Designing a minibinder for a bacterial RidA family protein

The starting design is a helical minibinder of 73 residues, set against a RidA family protein from bacteria. All structures and binding effects described here come from computation, and none has been measured in a laboratory.

Target sequence: MADIERSEPYAGLMHLSVAHGDTIYLAGIVADELGADMEGQTRDVLRQLDELAASHGLDRSRVLTATIFITDMAEKPAMNRAWQEFFDAAQLPTRATIGVADLGPGVRLEMVATLGR

Starting binder sequence: SMSPGEKERLRRRVEELIARIEASPEKPKLLGYRSALRRLLYALERGDEAALEAEGEEFEAVTAEVARRVLGE

This is the structural model for those sequences.
């Protein structure tokens, strides 16, 4: 039976990451710079994904899947530009993009990703 | 429901906590907390009372936890 490792409780509501065997499940990632446009917020989220992967001894090539929630589907091309700039085409994870009404103040996207170690 | 003075004090405290996270050897473990503090700062800067109220308990918990971790409070 693979161990479950929970890292950093958050606000009594969740953990910031949970690893089960070789898979690490990350809490949702939103941009730090919320005044930025979609392309800027996407770059910010992806930079944070790199930092989180590095904290587990991994890099962006270890991202398995990403589910991305966005508040305006018309901005998806801007998200795609930052996404394609970030990933090597040979190492793209699986992806879903879902339109939602609201993600909180200033947030244009939230990314839920998993990593393989 | 916070006065302008209370909001300004909170803004300065949140900025200090973010700076302390950036300088912390524990920064990789605190990235989710930093993100929440930046959402709080954004709401304060825009005067978004609805966001401050709706997420108030979460913002308070995060602020307190970060202060314990990076300031020893």
């Amino acid at each position: 039976m693979a161990d479950i490792e929970r890292s950093e409780p958050y606000a009594g509501l969740m953990h910031l990451s949970v690893a089960h065997g070789d898979t690490i499940y990350l809490a949702g990632i939103v941009a730090d710079e919320l005044g930025a446009d979609m392309e800027g917020q996407t770059r910010d989220v992806l930079r944070q994904l790199d930092e989180l992967a590095a904290s587990h001894g991994l890099d962006r090539s270890r991202v398995l899947t990403a589910t991305i929630f966005i508040t305006d589907m018309a901005e998806k091309p801007a998200m795609n530009r930052a996404w394609q700039e970030f990933f090597d085409a040979a190492q793209l994870p699986t992806r879903a993009t879902i339109g939602v009404a609201d993600l909180g103040p200033g947030v244009r996207l939230e990314m839920v990703a998993t990593l393989g170690r | 429901s916070m006065s302008p003075g209370e909001k300004e004090r909170l803004r300065r405290r949140v900025e200090e906590l973010i700076a302390r996270i950036e300088a912390s050897p524990e920064k990789p473990k605190l990235l989710g907390y930093r993100s929440a503090l930046r959402r709080l700062l954004y709401a304060l800067e825009r005067g978004d009372e609805a966001a401050l109220e709706a997420e108030g308990e979460e913002f308070e918990a995060v602020t307190a936890e970060v202060a314990r971790r990076v300031l020893g409070e």

The binder presents its second and third helices to a site made mostly of loops. Binder Y33, A36, E58 and V62 surround target Y10, while binder K29 and R69 meet target E8. In the middle, binder R34 and R38 form salt bridges with target D32, and binder L31 rests against E51 and L52 on a target helix. Farther along, binder R39, Y42, A43 and A51 cover a largely nonpolar patch that includes target L34 and P105.

Each step edits the binder and is compared with the baseline, the best design up to that point.

1. Problem: Does the A61->I variant still hold onto the target as well as before? Solution: Yes, about as well, according to the prediction. On helix 3, isoleucine touches target A11 just as alanine does, so the extra bulk finds no new partner. Elsewhere, binder Y33 gains a hydrogen bond to the A11 backbone, but binder L31 leaves the target helix and binder R69 loses its salt bridge. These changes may offset one another. The starting design remains the baseline.

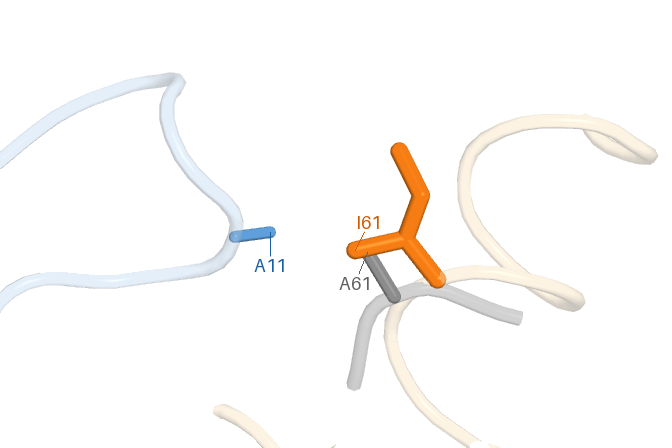
A61->I beside target A11, with the old side chain in gray, the new one in orange and the target in blue. Throughout, dashed lines are the polar contacts of just the one model drawn; the text follows the consensus of the predictions, so the two can differ.

2. Problem: Say whether Y33->H hurts or helps binding to the target. Solution: It is predicted to help greatly. This helix 2 tyrosine touches target Y10 and L16 and hydrogen-bonds to the backbone of target P9, whereas histidine keeps only the Y10 contact. Meanwhile, binder E58 reaches target L13, and binder E65 hydrogen-bonds to the backbone of target A11. The smaller ring may let this target loop settle better against helix 3. H33 enters the baseline.

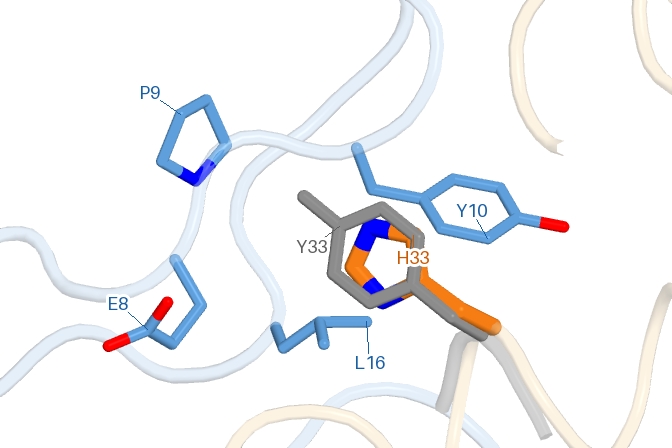
Y33->H with target E8, P9, Y10 and L16.

3. Problem: What does F59->W do to the binder's affinity for the target? Solution: Nothing meaningful; predicted affinity holds steady. Neither ring makes a lasting target contact from this spot on helix 3. There are indirect shifts: binder S35 gains hydrogen bonds to target D32 and Q48, for example, while binder Y42 slips off target P105 and G106. The edit is set aside.

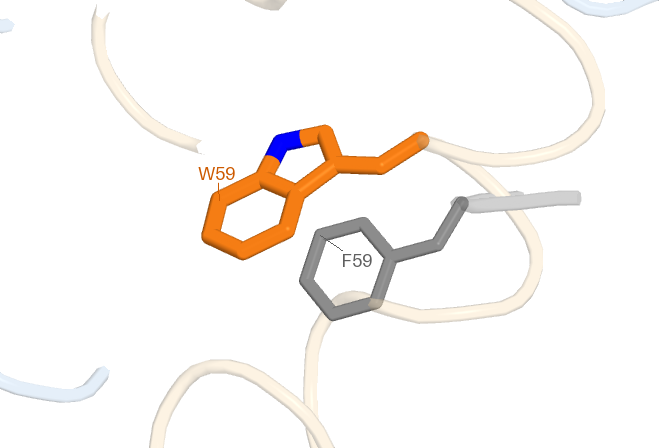
F59->W, with no target residue near enough to draw.

4. Problem: Determine whether the R34->Q/R38->M variant retains, exceeds or falls short of the baseline's binding. Solution: It roughly retains it in the model. On helix 2, Q34 replaces a salt bridge to target D32 with a hydrogen bond and removes a positive charge from beside target R47. M38 lies against D32, as the arginine does. Binder S35 gains bonds to target D32 and Q48, but binder K27 now sits near the similarly charged target R47. The trade appears even, and neither edit is kept.

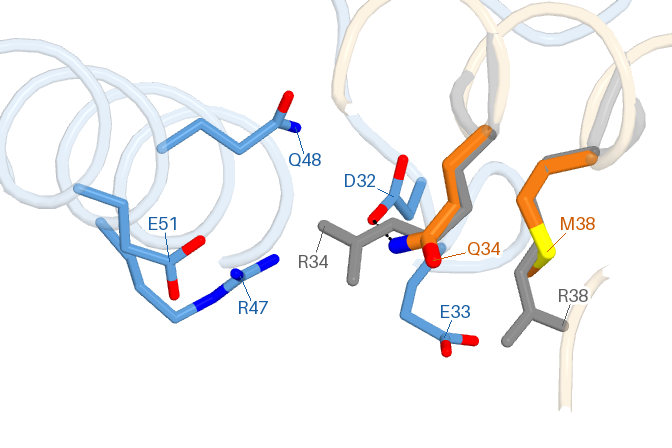
R34->Q/R38->M with target D32, E33, R47, Q48 and E51.

5. Problem: Is R34->N worth making? Solution: Probably, yes; a gain in binding is predicted. Arginine pairs with target D32 but also faces the positive target R47, while the short, neutral asparagine only grazes D32. Binder S35 gains hydrogen bonds to target D32 and Q48, and binder K27 approaches R47. Relief from arginine's bulk and repulsion may help, but step 4 shows the same shifts without a gain, so the contacts explain this only partly. N34 joins H33 in the baseline.

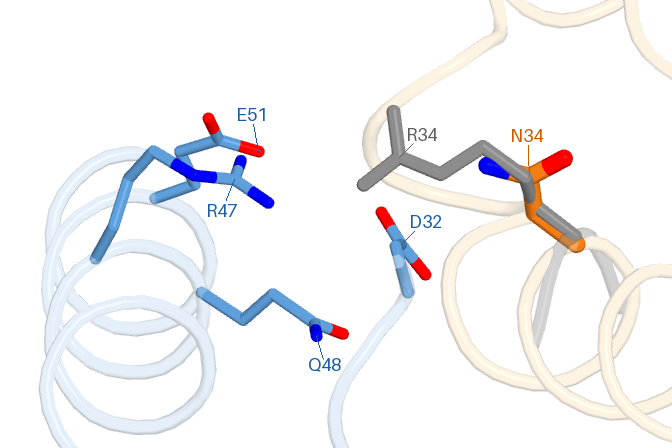
R34->N with target D32, R47, Q48 and E51.

6. Problem: Will S35->R/A36->S let the binder engage the target more strongly? Solution: No, predicted binding is far weaker. In the baseline, S35 on helix 2 hydrogen-bonds to target D32, Q48 and the backbone of V30, and its neighbor A36 sits against target Y10. The variant cannot be placed reliably on the target. A long arginine could crowd the first site, and serine adds polarity at the second, but this step cannot separate them. Both are dropped.

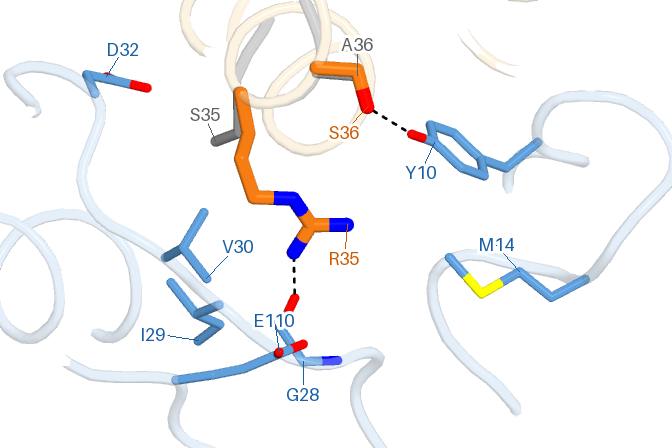
S35->R/A36->S with nearby target residues, including Y10, V30 and D32.

7. Problem: Does the K29->R/Y42->H variant hold onto the target as well as the baseline? Solution: No, it is predicted to hold on less well. At one end of helix 2, R29 keeps lysine's contact with target E8 and adds a salt bridge. At the other, H42 meets target L34, P105 and G106, just as tyrosine does. A smaller, more polar ring may cover that patch less effectively, though neither edit is tested alone. The baseline stands.

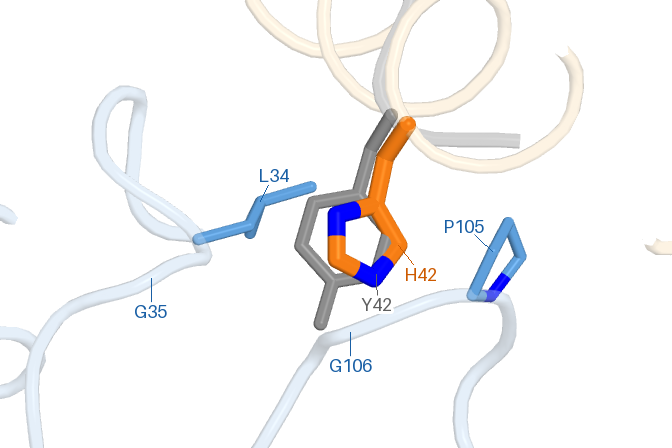
Y42->H with target L34, G35, P105 and G106.

8. Problem: Say whether E65->P/R69->E helps or hurts binding. Solution: It hurts badly in the prediction, which yields no dependable binding arrangement. In the baseline, these helix 3 residues hold one target loop: E65 bonds to the backbone of A11, and R69 pairs with E8. Proline tends to disrupt a helix, and glutamate at 69 would face another negative charge. Either could be responsible, and neither is kept.

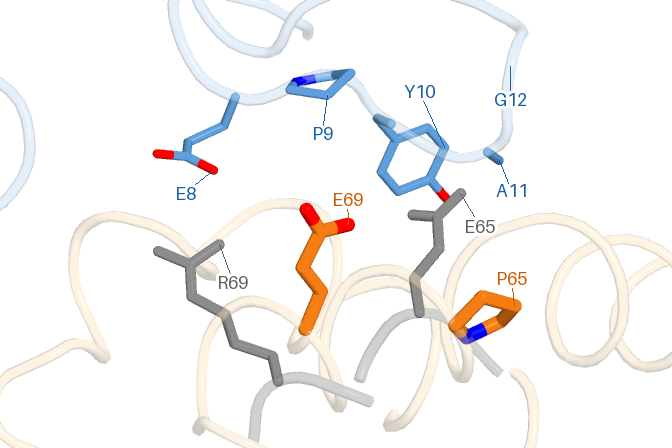
E65->P/R69->E laid onto the earlier design's pose, with target E8 through G12.

9. Problem: What does A43->W do to affinity? Solution: It sharply lowers predicted affinity. Alanine, late in helix 2, touches target P105, and tryptophan reaches both P105 and target L34. A few other contacts appear too, but binder S35 loses its bond to the backbone of target V30. The large ring probably shifts the helix out of a better fit, even while touching more of the target. A43 stays.

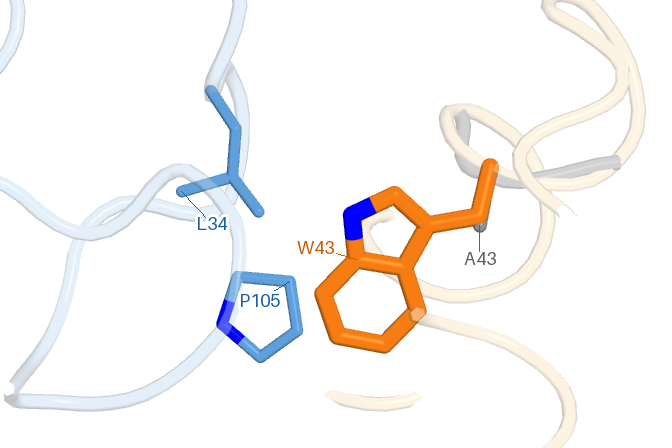
A43->W with target L34 and P105, the old binder laid onto the new pose.

10. Problem: Does the E65->I variant retain, exceed or fall short of the baseline's binding? Solution: It is computed to fall short. Glutamate accepts a hydrogen bond from the backbone of target A11. Isoleucine's side chain cannot do that and only brushes the residue. A new salt bridge between binder R38 and target D32 apparently fails to compensate, which suggests that helix 3 benefits from a polar anchor here. E65 stays.

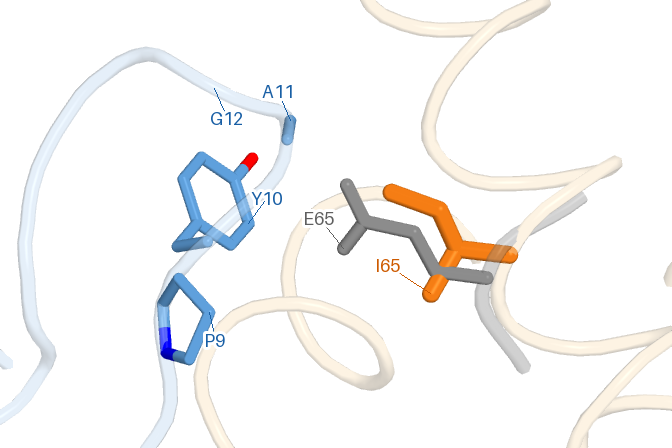
E65->I with target P9, Y10, A11 and G12.

11. Problem: Is S35->R worth making on its own? Solution: Probably not; binding is predicted to fall steeply. Serine's hydrogen bonds to target V30, D32 and Q48 give way to a model with no reliable placement. Although D32 offers an opposite charge, arginine is probably too long for a space that suits a small hydroxyl group. This edit alone is enough to reproduce the outcome of step 6, leaving the effect of A36->S unknown. S35 stays.

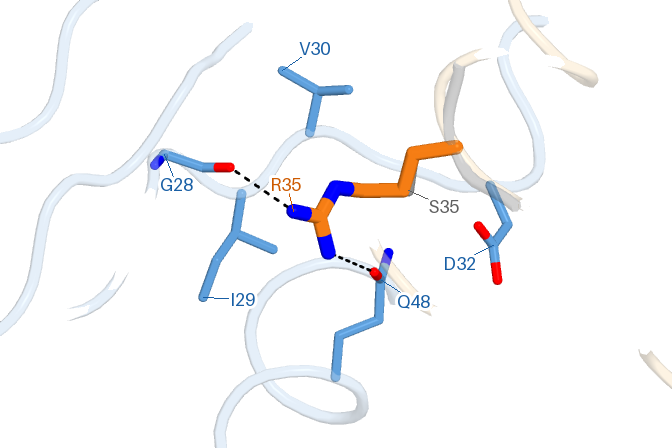
S35->R with target G28, I29, V30, D32 and Q48.

12. Problem: Will R38->M/D48->F make the binder engage the target more strongly? Solution: No, far less strongly, by prediction, and its position on the target becomes uncertain. In the baseline, R38 lies against target D32 and forms a salt bridge with target E33, while binder D48, in a loop, just skims target P105. Methionine removes the bridge, and phenylalanine puts a bulky nonpolar group in the loop. M38 is tolerated in step 4, which casts suspicion on F48, but position 34 differs there. Both edits are dropped.

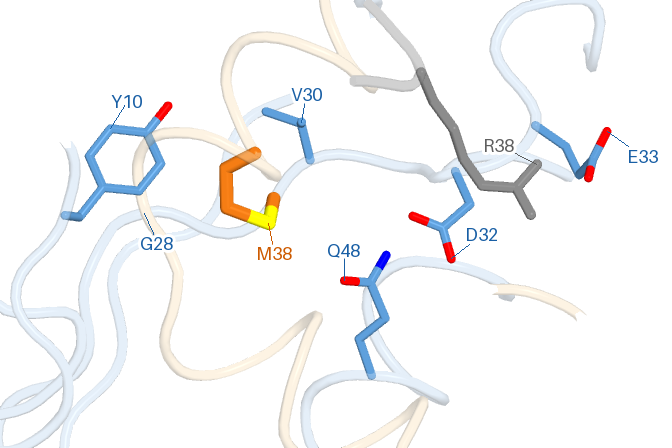
R38->M laid onto the earlier design's pose, with target residues including D32 and E33.

13. Problem: Does the E58->N/A61->P variant keep the baseline's hold on the target? Solution: No, the modelled hold is much weaker. E58 hydrogen-bonds to target Y10 and rests against both Y10 and L13, whereas the shorter asparagine makes only faint contact with L13. P61 still touches target A11 but may distort helix 3. Binder S35 also loses its bonds to target D32 and Q48. Both edits could contribute, and the baseline is unchanged.

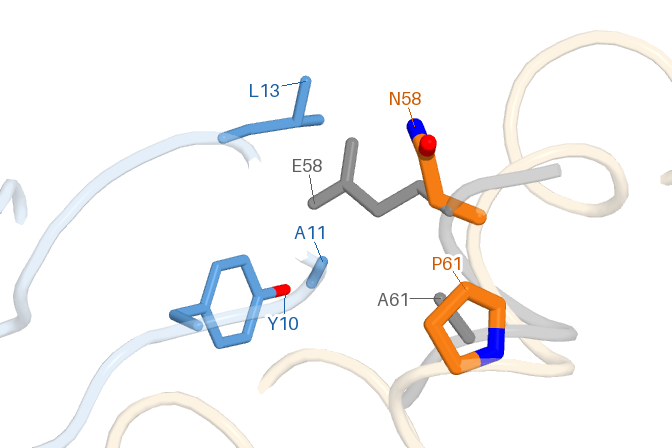
E58->N/A61->P with target Y10, A11 and L13.

14. Problem: Say whether N34->D hurts or helps binding. Solution: It is predicted to hurt a great deal. Aspartate is about the size of asparagine, but it turns a light, neutral contact with target D32 into a meeting of two negative charges. Binder S35 loses its hydrogen bonds to target V30, D32 and Q48, although binder R38 gains a salt bridge with D32. Repulsion is the likely cause. N34 stays.

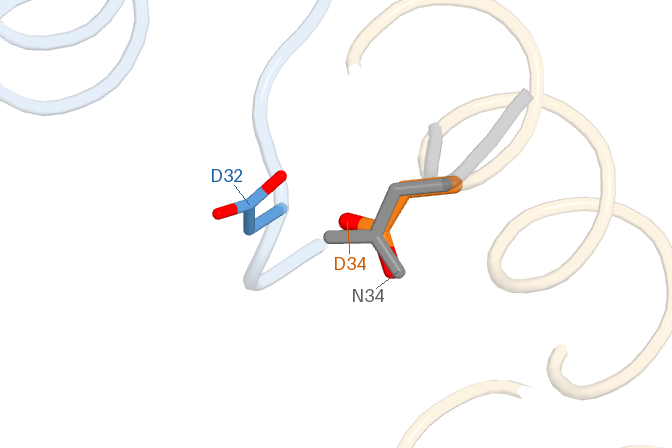
N34->D beside target D32.

15. Problem: What does N34->K/R38->Y do to affinity? Solution: It raises predicted affinity. K34 forms a salt bridge with target D32 where asparagine has only a glancing contact, though it also lies near the positive target R47. Y38 gives up arginine's bridge to target E33 but still rests against D32. Binder L31 gains contact with target E51, and binder K27 moves away from R47, while binder S35 loses its bonds to V30 and D32. A charge partner plus a broad ring may suit D32, but neither edit can take the credit alone. Both enter the baseline.

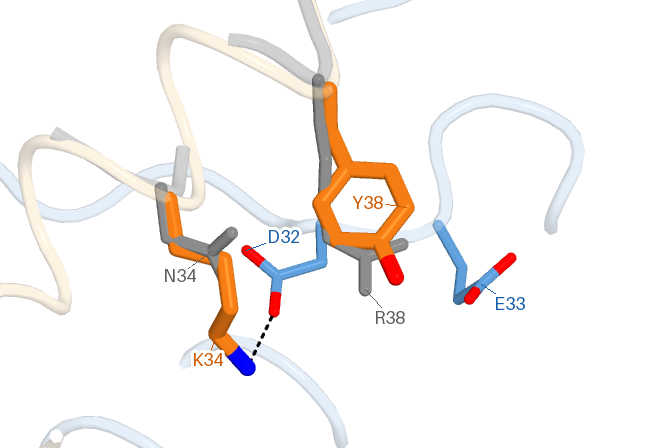
N34->K/R38->Y with target D32 and E33.

16. Problem: Determine whether the A36->V variant retains, exceeds or falls short of the baseline's binding. Solution: It falls short in the prediction. Alanine fits against target Y10, yet the larger valine hardly meets it. Binder E58 and V62 also lose Y10, including the hydrogen bond from E58. The branched side chain probably displaces that ring, and new contacts from binder K27 to target E51 and binder V62 to target A11 seem not to make up for it. A36 stays.

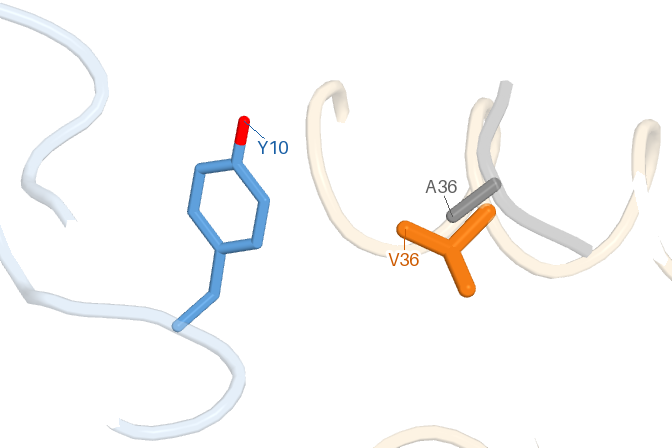
A36->V beside target Y10.

17. Problem: Is Y42->Q worth making? Solution: Probably not; weaker binding is predicted. Glutamine touches the same target residues as tyrosine, L34, P105 and G106, so the contacts alone do not explain the drop. A flexible, polar side chain may cover this nonpolar patch less well than a broad aromatic ring, a reading that also fits the histidine in step 7. Y42 stays.

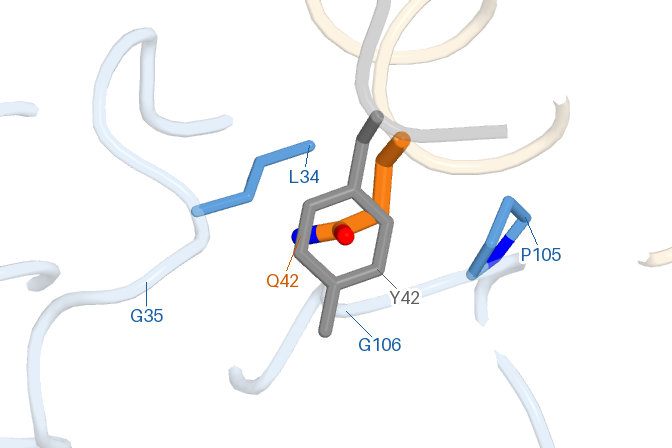
Y42->Q with target L34, G35, P105 and G106.

The best design overall comes from step 15 and differs from the start by Y33->H/R34->K/R38->Y. It is predicted to bind far better than the starting design, and its interface is modelled with confidence.

Final binder sequence: SMSPGEKERLRRRVEELIARIEASPEKPKLLGHKSALYRLLYALERGDEAALEAEGEEFEAVTAEVARRVLGE

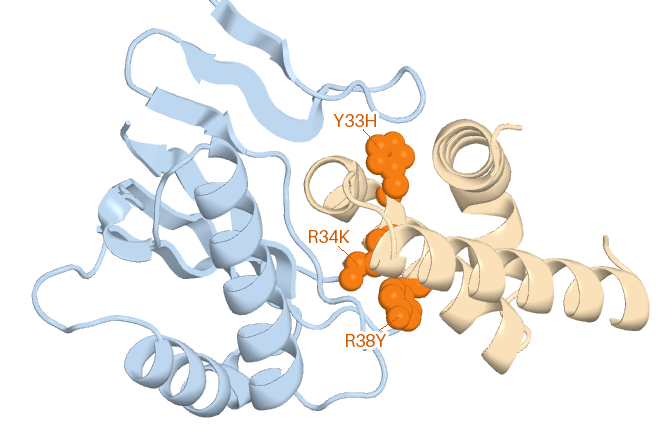
The final complex, with the target in pale blue, the binder in pale orange and side chains that differ from the start as orange spheres.

What does this target want from a binder? Around target Y10, the predictions favor a close fit: histidine over tyrosine at binder position 33, a small alanine at 36, and E58 and V62 against the ring. Along the same target loop, they favor a hydrogen-bond acceptor at binder position 65 for the A11 backbone, and the best design keeps binder K29 and R69 beside target E8.

Near target D32, the predictions favor serine over arginine at binder position 35, and either asparagine at 34 or, better, lysine at 34 together with tyrosine at 38. Over target L34, P105 and G106, they favor tyrosine at binder position 42 with a small residue at 43.

They weigh against added bulk at binder positions 35, 36 and 43, a negative charge at 34, and replacing E65 or Y42 with isoleucine or glutamine, respectively. Prolines in helix 3, glutamate at 69 and phenylalanine at 48 are also suspect, though each appears only alongside another edit. Larger side chains at 59 and 61 bring no predicted gain.